Designing a nanobody against an archaeal DUF1670 protein

A phenylalanine near the N-terminus of the target, an archaeal DUF1670 domain-containing protein, stands out at this site: it projects from a helix into a cluster of side chains on the starting binder, a 124-residue nanobody. All structures and binding effects described here are inferred by computation, and none has been measured.

Target sequence: MDIFDVLAAISARKNSFINSGINENNALMRAERDVSDEYHISLLDIRTLVGEKRNQKEVRRYRSQKV

Starting nanobody: EVQLLESGGGEVQPGGSLRLSCAASGFTVSSNLMSWYRQAPGKQREWVSTITPAGGTLYAESVKGRFTISRDNAKNTLYLQMSSLRAEDTAVYYCATLSAVDFSRGIGPGDPYWGQGTLVTVKP

The predicted pose of the binder on its target:
């Protein structure tokens, strides 16, 4: 298992669902299930890998290049 | 620029312990998904462990219960504590990251960045 391939697969599946008209939250949930099945990784591990939203705000602060 | 520098590798006896370090610059360790990979001679690189920005940890089955991933945000450094080492753990260990990942905002994984590696040899 390559964890970077797993993350890329989740992103690609989510984008495909969004492009077909599914909203962002449902698209992510479907992508998580599909990748969980395809890679034989528990859904709990997939959701751990994707992360809880609680810490995602800090990513924005550290990557912002504002003057 | 993104830089990852591993250290702490060396020779150990079976059952021994080592702690690997990965000093990061150009980005914040706590805000990025951080991973350890390893590559034994003649084999493909394999995933070892991951720590997420939220602090969640994942481990390959082959290292569960023996290895612990952690980070020190003040030092901007990733660690891998290895114990109960076996001959099959002999490999070059790489620190790696996927920057700019935020699924809640539609930001998918960016390009991976890799360190140069540190050699761990567990004597037979």

Residues are numbered sequentially along each chain, without an antibody numbering scheme. Target Phe4 is surrounded by the binder's framework residues Ser35, Tyr37 and Trp114 and by Ala96, Leu98 and Pro112 of CDR3, its third binding loop. CDR3 also runs along target Leu7 to Lys14, while CDR2 meets target Asp45, Thr48 and Leu49. Each round makes replacements in the working design, the best binder so far.

Is L98V, at a CDR3 leucine touching target Phe4 and Leu7, a predicted improvement or a regression? An improvement, and it enters the working design. The valine keeps only the Phe4 contact. Binder Gly108 gains a backbone hydrogen bond to target Ser11, while target Phe4 loses its contact with binder Ser35 and its backbone hydrogen bond to binder Tyr37. A shorter hydrophobic side chain may let the loop settle more comfortably.

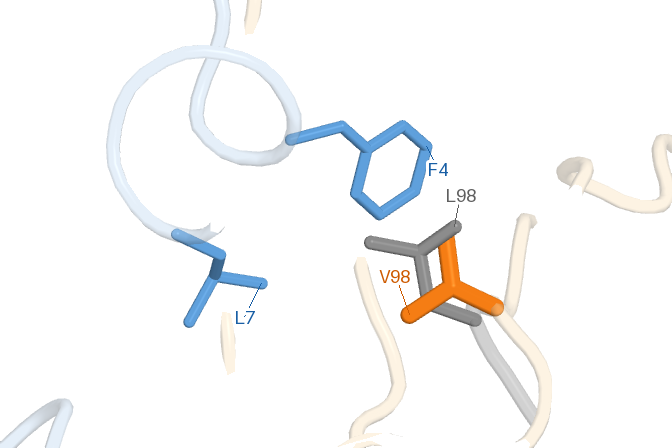
L98V beside target Phe4 and Leu7, with the old binder laid onto the new pose, the old side chain gray, the new one orange and target residues blue. The close-ups each come from a single predicted structure, whose polar contacts are dashed; the description keeps to bonds found in a majority of the models.

Do T52V in CDR2 and P112M in CDR3, whose old residues rest against target Leu49 and Phe4 respectively, help or harm binding? They are predicted to harm it and are dropped. Both new residues keep those partners, but the binder moves. Its Arg105 and Ile107 gain contacts, while its Gly108 lets go of target Ser11 and its Pro109 leaves target Leu7 and Ala8. Losing the rigid proline may reshape CDR3, though neither replacement is isolated.

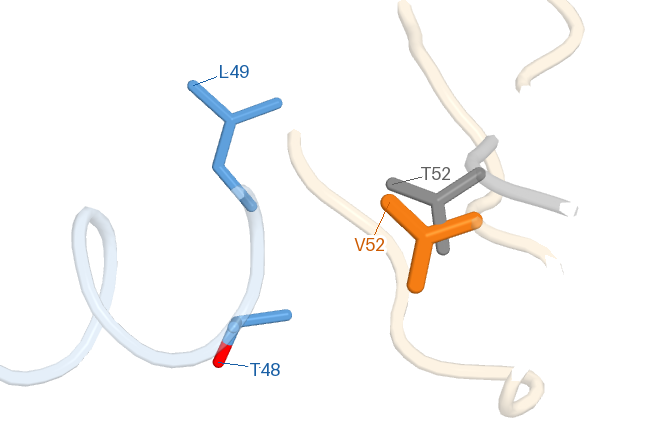
T52V beside target Thr48 and Leu49.

Does P112A alone, removing that proline from target Phe4, leave binding unchanged? No, predicted binding falls sharply, so proline stays. Alanine only grazes target Phe4, and the binder repositions. Since methionine also appears in a poorer variant despite reaching the target, the proline ring probably supplies loop shape as well as contact.

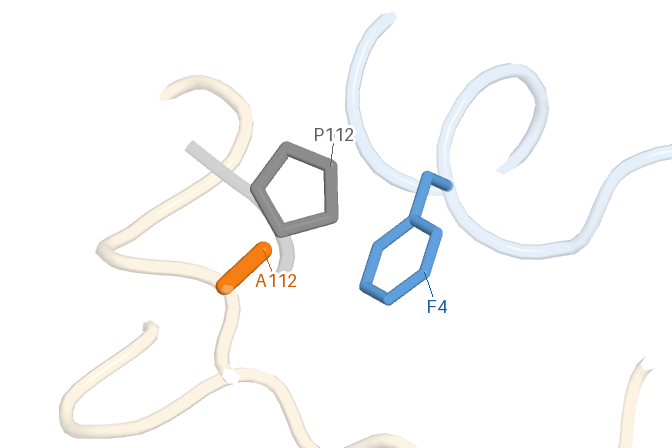
P112A beside target Phe4.

Binder Phe103 contacts target Leu7, Ile10, Ser11 and Val50, and its backbone hydrogen-bonds to target Lys14. Binder Ile107 brushes target Ser11, to which binder Gly108 bonds. Do F103Y, I107N and G108S weaken or strengthen the association? They weaken it in the model and are discarded. The tyrosine retains only target Leu7 and Val50, the other new residues scarcely reach target Ser11, and binder Leu33 loses target Leu7. An added hydroxyl may suit this mostly nonpolar patch poorly, but losing glycine's flexibility could also matter.

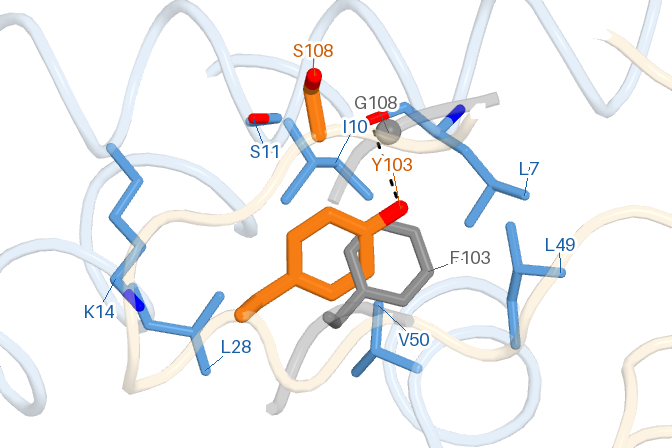
F103Y and G108S among target Leu7, Ile10, Ser11, Lys14 and Val50.

Are G56N and G106H, at loop glycines that skim target Thr48 and target Ser11 and Asn15 respectively, enhancing, neutral or detrimental? Detrimental to computed affinity, so both glycines stay. The asparagine settles against target Thr48, and the histidine meets target Ile18 and hydrogen-bonds to target Glu24. As the binder shifts, its Phe103 gains target Leu28 and its Thr52 loses target Leu49. The contacts, mostly gains, do not explain the decline.

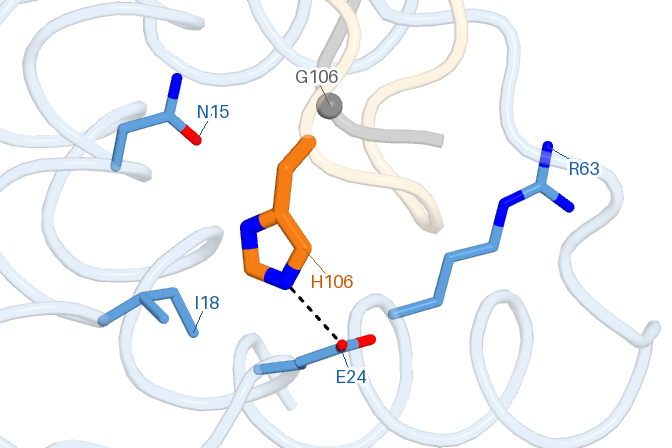
G106H near target Asn15, Ile18, Glu24 and Arg63.

Binder Thr52 touches target Leu49, binder Leu58 lies across target Asp45, Thr48 and Leu49, and binder Gly106 skims target Ser11 and Asn15. What is the verdict on T52S, L58R and G106L: tighter, looser or the same? Much looser by prediction, and none is kept. The variant cannot be placed reliably, so its contacts are unknown. Trading leucine for charged arginine may spoil hydrophobic packing, even with an aspartate nearby.

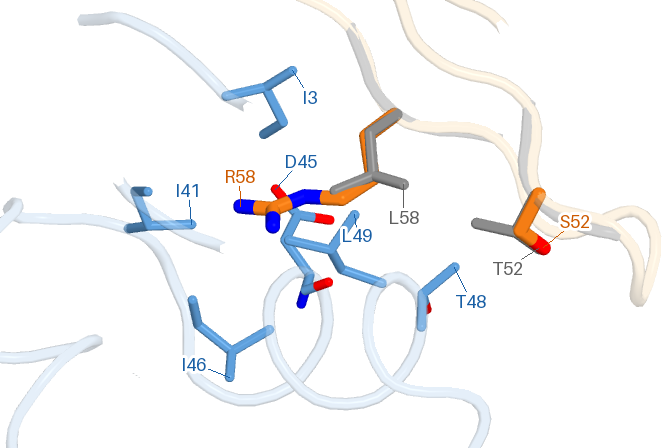
L58R and T52S, laid onto the earlier design's pose, near target Asp45, Thr48 and Leu49.

Binder Thr57 brushes target Thr48, while binder Gly108 and Pro112 engage target Ser11 and Phe4. Is the T57A, G108T and P112A variant an improvement or a regression? A large predicted regression, leaving the working design as it is. No trustworthy complex emerges. P112A is very damaging alone and could be enough to account for this.

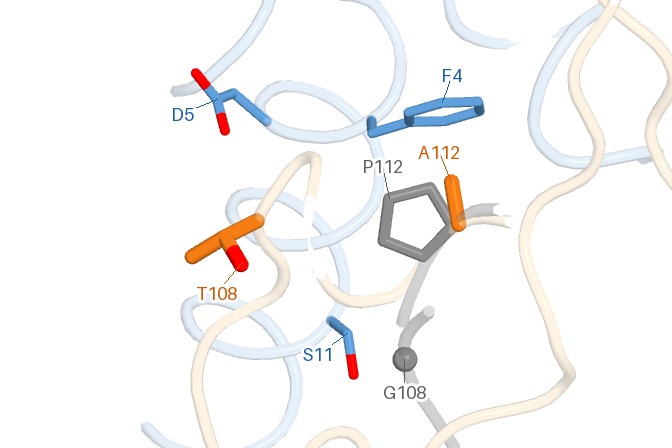
P112A and G108T, laid onto the earlier design's pose, near target Phe4, Asp5 and Ser11.

Does F103Q, replacing the ring that sits among target Leu7, Ile10, Ser11 and Val50, help or harm? It harms modelled binding and is set aside. Glutamine finds no lasting partner, the binder moves, and its Thr52 leaves target Leu49. A flexible polar amide seems a poor substitute for a broad hydrophobic ring between two helices.

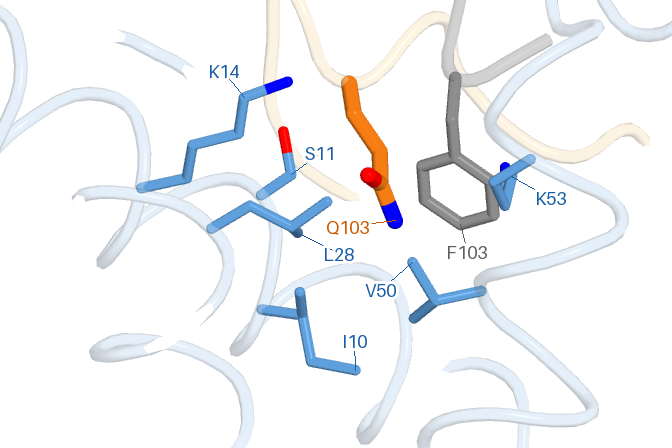
F103Q, with the old binder laid onto the new pose, near target Ile10, Ser11, Leu28 and Val50.

Do A100P, S104Y and R105S, at CDR3 positions with no consistent hold on the target, leave binding unchanged? No, predicted binding rises greatly, and all three join the working design. In an altered pose, binder Tyr104 nestles against target Leu28, Val50, Glu52 and Lys53. It hydrogen-bonds to target Arg47, to the backbone of target Gly51 and, through its own backbone, to target Lys14. Binder Pro100 meets target Tyr62, and binder Ser105 grazes target Arg63.

Elsewhere, binder Asp102 forms a salt bridge with target Arg54, binder Phe103 reaches target Leu28, and binder Gly108 releases target Serri11. Tyrosine's nonpolar ring and polar tip look well matched to this mixed surface, although this round cannot divide the credit.

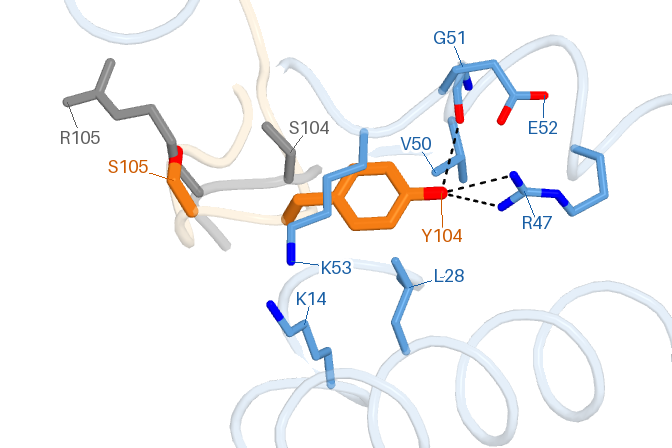
S104Y and R105S, with the old binder laid onto the new pose, near target Lys14, Leu28, Arg47 and Val50 to Lys53.

Does Y104S, restoring serine where tyrosine contacts target Lys14, Leu28, Arg47 and Val50 to Lys53, weaken or strengthen the association? It greatly weakens the predicted association, so tyrosine stays. Serine only brushes target Lys14 and Glu24. The binder shifts, and its Tyr37, Pro100 and Asp102 lose contacts with target Ile3, Tyr62 and Arg54 respectively. This single reversal points to the tyrosine as an anchor for the wider pose.

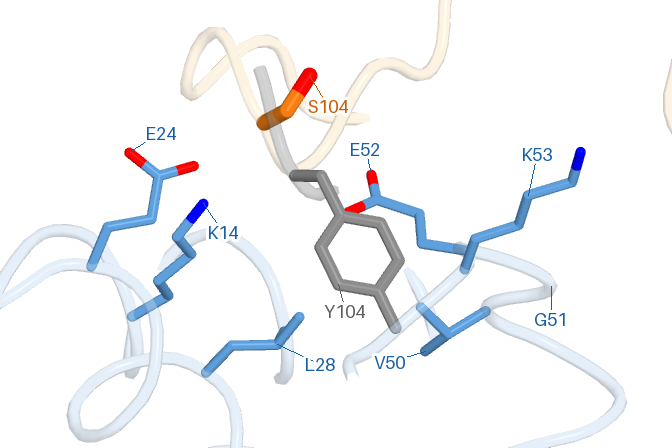
Y104S among target Lys14, Glu24, Leu28 and Val50 to Lys53.

Is Y104A, which leaves a methyl group in place of that same tyrosine, enhancing, neutral or detrimental? Strongly detrimental to expected affinity, and it is dropped. Alanine hardly reaches target Lys14 and Glu24, and the same outlying contacts vanish as the binder moves. New backbone hydrogen bonds from binder Gly106 and Gly108 to target Asn15 and Ser11 do not compensate. Small residues, polar or not, apparently lack the reach needed here.

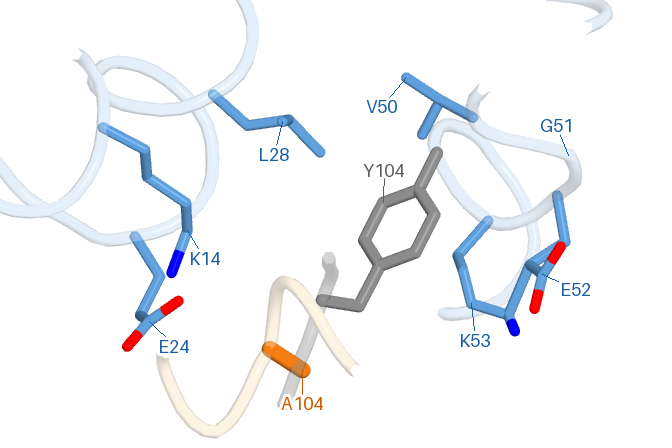
Y104A among target Lys14, Glu24, Leu28 and Val50 to Lys53.

Binder Thr52 and Leu58 now both touch target Thr48 and Leu49, the leucine also meets target Asp45, and binder Phe103 covers the patch around target Leu7. Do T52M, L58D and F103S give tighter, looser or the same binding? Far looser, as computed, and they are discarded. The model offers no dependable arrangement. Plausibly the new aspartate repels target Asp45 while serine leaves a hydrophobic gap, but the effects cannot be separated.

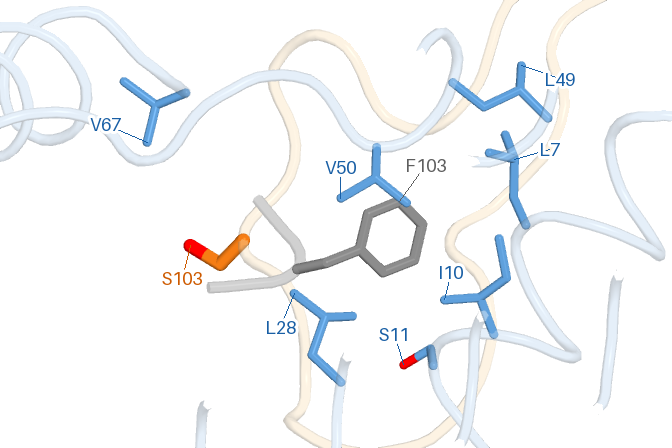
F103S, laid onto the earlier design's pose, near target Leu7, Ile10, Leu28 and Val50.

Are L58S, P100Y and F103K, at residues resting on target Leu49, Tyr62 and the Leu7 patch respectively, an improvement or a regression? A severe predicted regression, and nothing carries forward. The binder's position becomes too uncertain to read contacts. Exchanging two hydrophobic side chains for a polar one and a charged one is a likely cause, and losing proline may add to it.

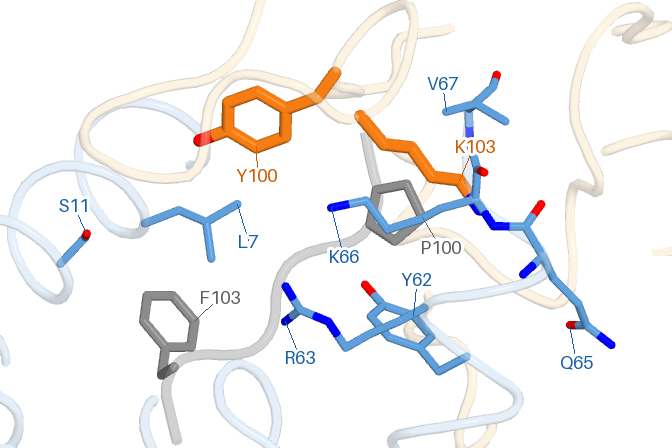
F103K and P100Y, laid onto the earlier design's pose, near target Leu7, Ser11, Tyr62 and Arg63.

Does D102Y, at the CDR3 aspartate paired with target Arg54, help or harm? It does great harm to predicted binding, so aspartate stays. The new ring lies against target Leu7 instead. Binder Phe103 loses target Ser11, and binder Tyr104 loses its hydrogen bonds to target Arg47 and Gly51. Disturbing these neighbours with a bulky ring may matter more than losing the salt bridge.

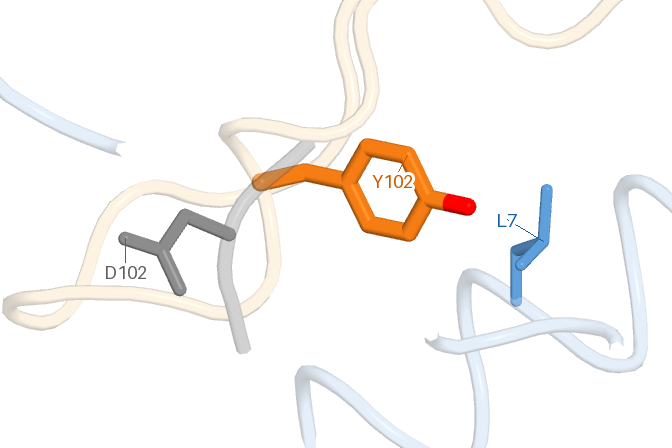
D102Y, with the old binder laid onto the new pose, beside target Leu7.

Binder Leu33 in CDR1 touches target Leu7, while binder Gly106 and Ile107 skim target Lys14 and Arg63. Do L33V, G106T and I107L leave binding unchanged? No, modelled binding goes down, and they are dropped. Valine keeps target Leu7, and the other two remain peripheral. Binder Asp102 switches to target Arg63, and the bond to target Lys14 passes from binder Tyr104 to Ser105. Binder Ser35 regains target Phe4, but binder Tyr37 loses packing with target Ile3. The exchanges suggest a less favorable seating of CDR3.

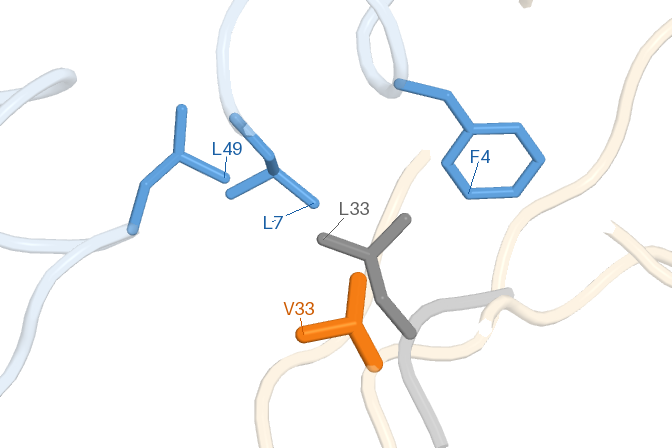
L33V beside target Phe4, Leu7 and Leu49.

Do L58Y, F103S and I107T, at residues that meet target Leu49, cover the target's Leu7 patch and brush target Arg63 respectively, weaken or strengthen the association? They are predicted to weaken it greatly, and none is retained. Again no credible complex forms. Every variant replacing binder Leu58 ends this way, which hints that leucine matters, though it is never changed alone.

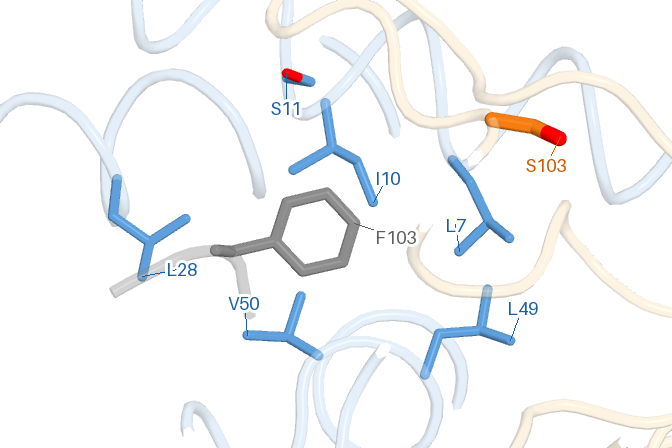
F103S, laid onto the earlier design's pose, near target Leu7, Ile10, Leu49 and Val50.

Are L33I and G108L, at a leucine touching target Leu7 and a glycine now just grazing target Ser11, enhancing, neutral or detrimental? Detrimental to predicted affinity, so neither is adopted. Isoleucine preserves the Leu7 contact, and the new leucine merely skims target Ser11 and Asn15. Binder Tyr104 loses its backbone bond to target Lys14, perhaps because the loop needs glycine's freedom to turn.

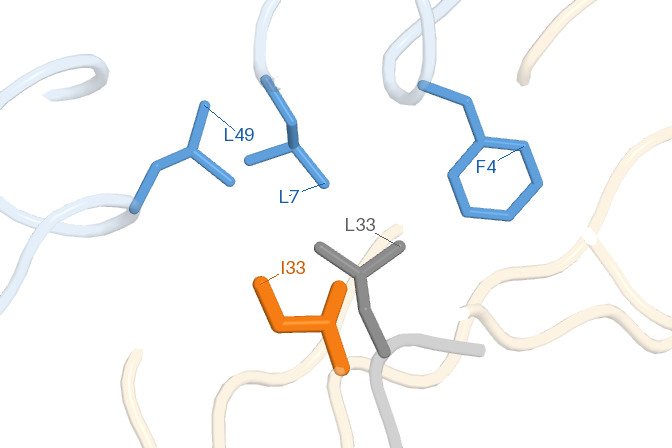
L33I beside target Phe4, Leu7 and Leu49.

In CDR3, the backbone of Val101 hydrogen-bonds to target Tyr62, Pro109 lies against target Leu7 and Ala8, and Gly110 has no regular partner. What is the verdict on V101F, P109S and G110R? Much looser computed binding, and the working design stands. None of the new residues holds the target. The binder shifts, and its Leu58, Pro100 and Asp102 lose target Leu49, Tyr62 and Arg54 respectively. Replacing an adjacent proline and glycine may well distort the loop.

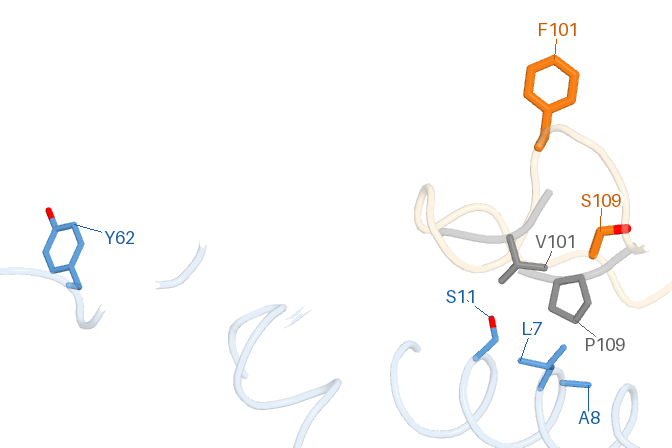
P109S and V101F near target Leu7, Ala8, Ser11 and Tyr62.

Are T28H and V29F, at CDR1 residues without lasting target contacts, an improvement or a regression? A predicted improvement, and both enter the working design. The histidine lies against target Tyr62, while the phenylalanine finds no stable target partner. Binder Ser31 also gains target Tyr62 and a backbone hydrogen bond to target Arg54, binder Ser35 regains target Phe4, and binder Asp102 loses its salt bridge. Ring packing by histidine or reshaping of CDR1 by phenylalanine could be responsible.

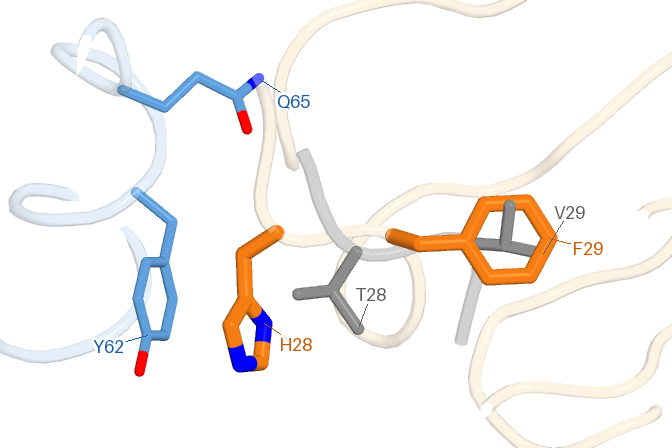
T28H and V29F, with the old binder laid onto the new pose, near target Tyr62 and Gln65.

That design is the best overall. It carries T28H, V29F, L98V, A100P, S104Y and R105S, has a confidently modelled interface, and is predicted to bind far better than the start.

Final nanobody: EVQLLESGGGEVQPGGSLRLSCAASGFHFSSNLMSWYRQAPGKQREWVSTITPAGGTLYAESVKGRFTISRDNAKNTLYLQMSSLRAEDTAVYYCATVSPVDFYSGIGPGDPYWGQGTLVTVKP

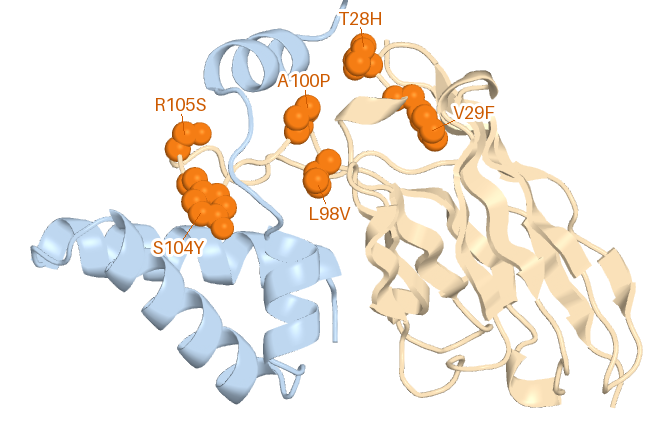
The whole final complex, with the target pale blue, the binder pale orange and side chains that differ from the start as orange spheres.

So what does this target want from a binder? The predictions favor two neighbouring aromatics in CDR3: Phe103 on the hydrophobic patch of target Leu7, Ile10 and Val50, and Tyr104, which combines packing with hydrogen bonds to target Arg47 and Gly51. Around target Phe4 they favor the binder's compact Val98 and rigid Pro112, alongside its unvaried framework aromatics Tyr37 and Trp114. At binder position 102 they prefer the small, acidic aspartate to tyrosine.

Less certainly, because the evidence comes from combined replacements, they favor binder leucines at 33 and 58 against target Leu7 and Leu49, binder Pro109 over target Leu7 and Ala8, and binder His28 and Pro100 against target Tyr62. They argue against polar side chains at binder position 103, small ones at 104, and replacing the glycines and prolines that probably shape CDR3, even when doing so adds contacts.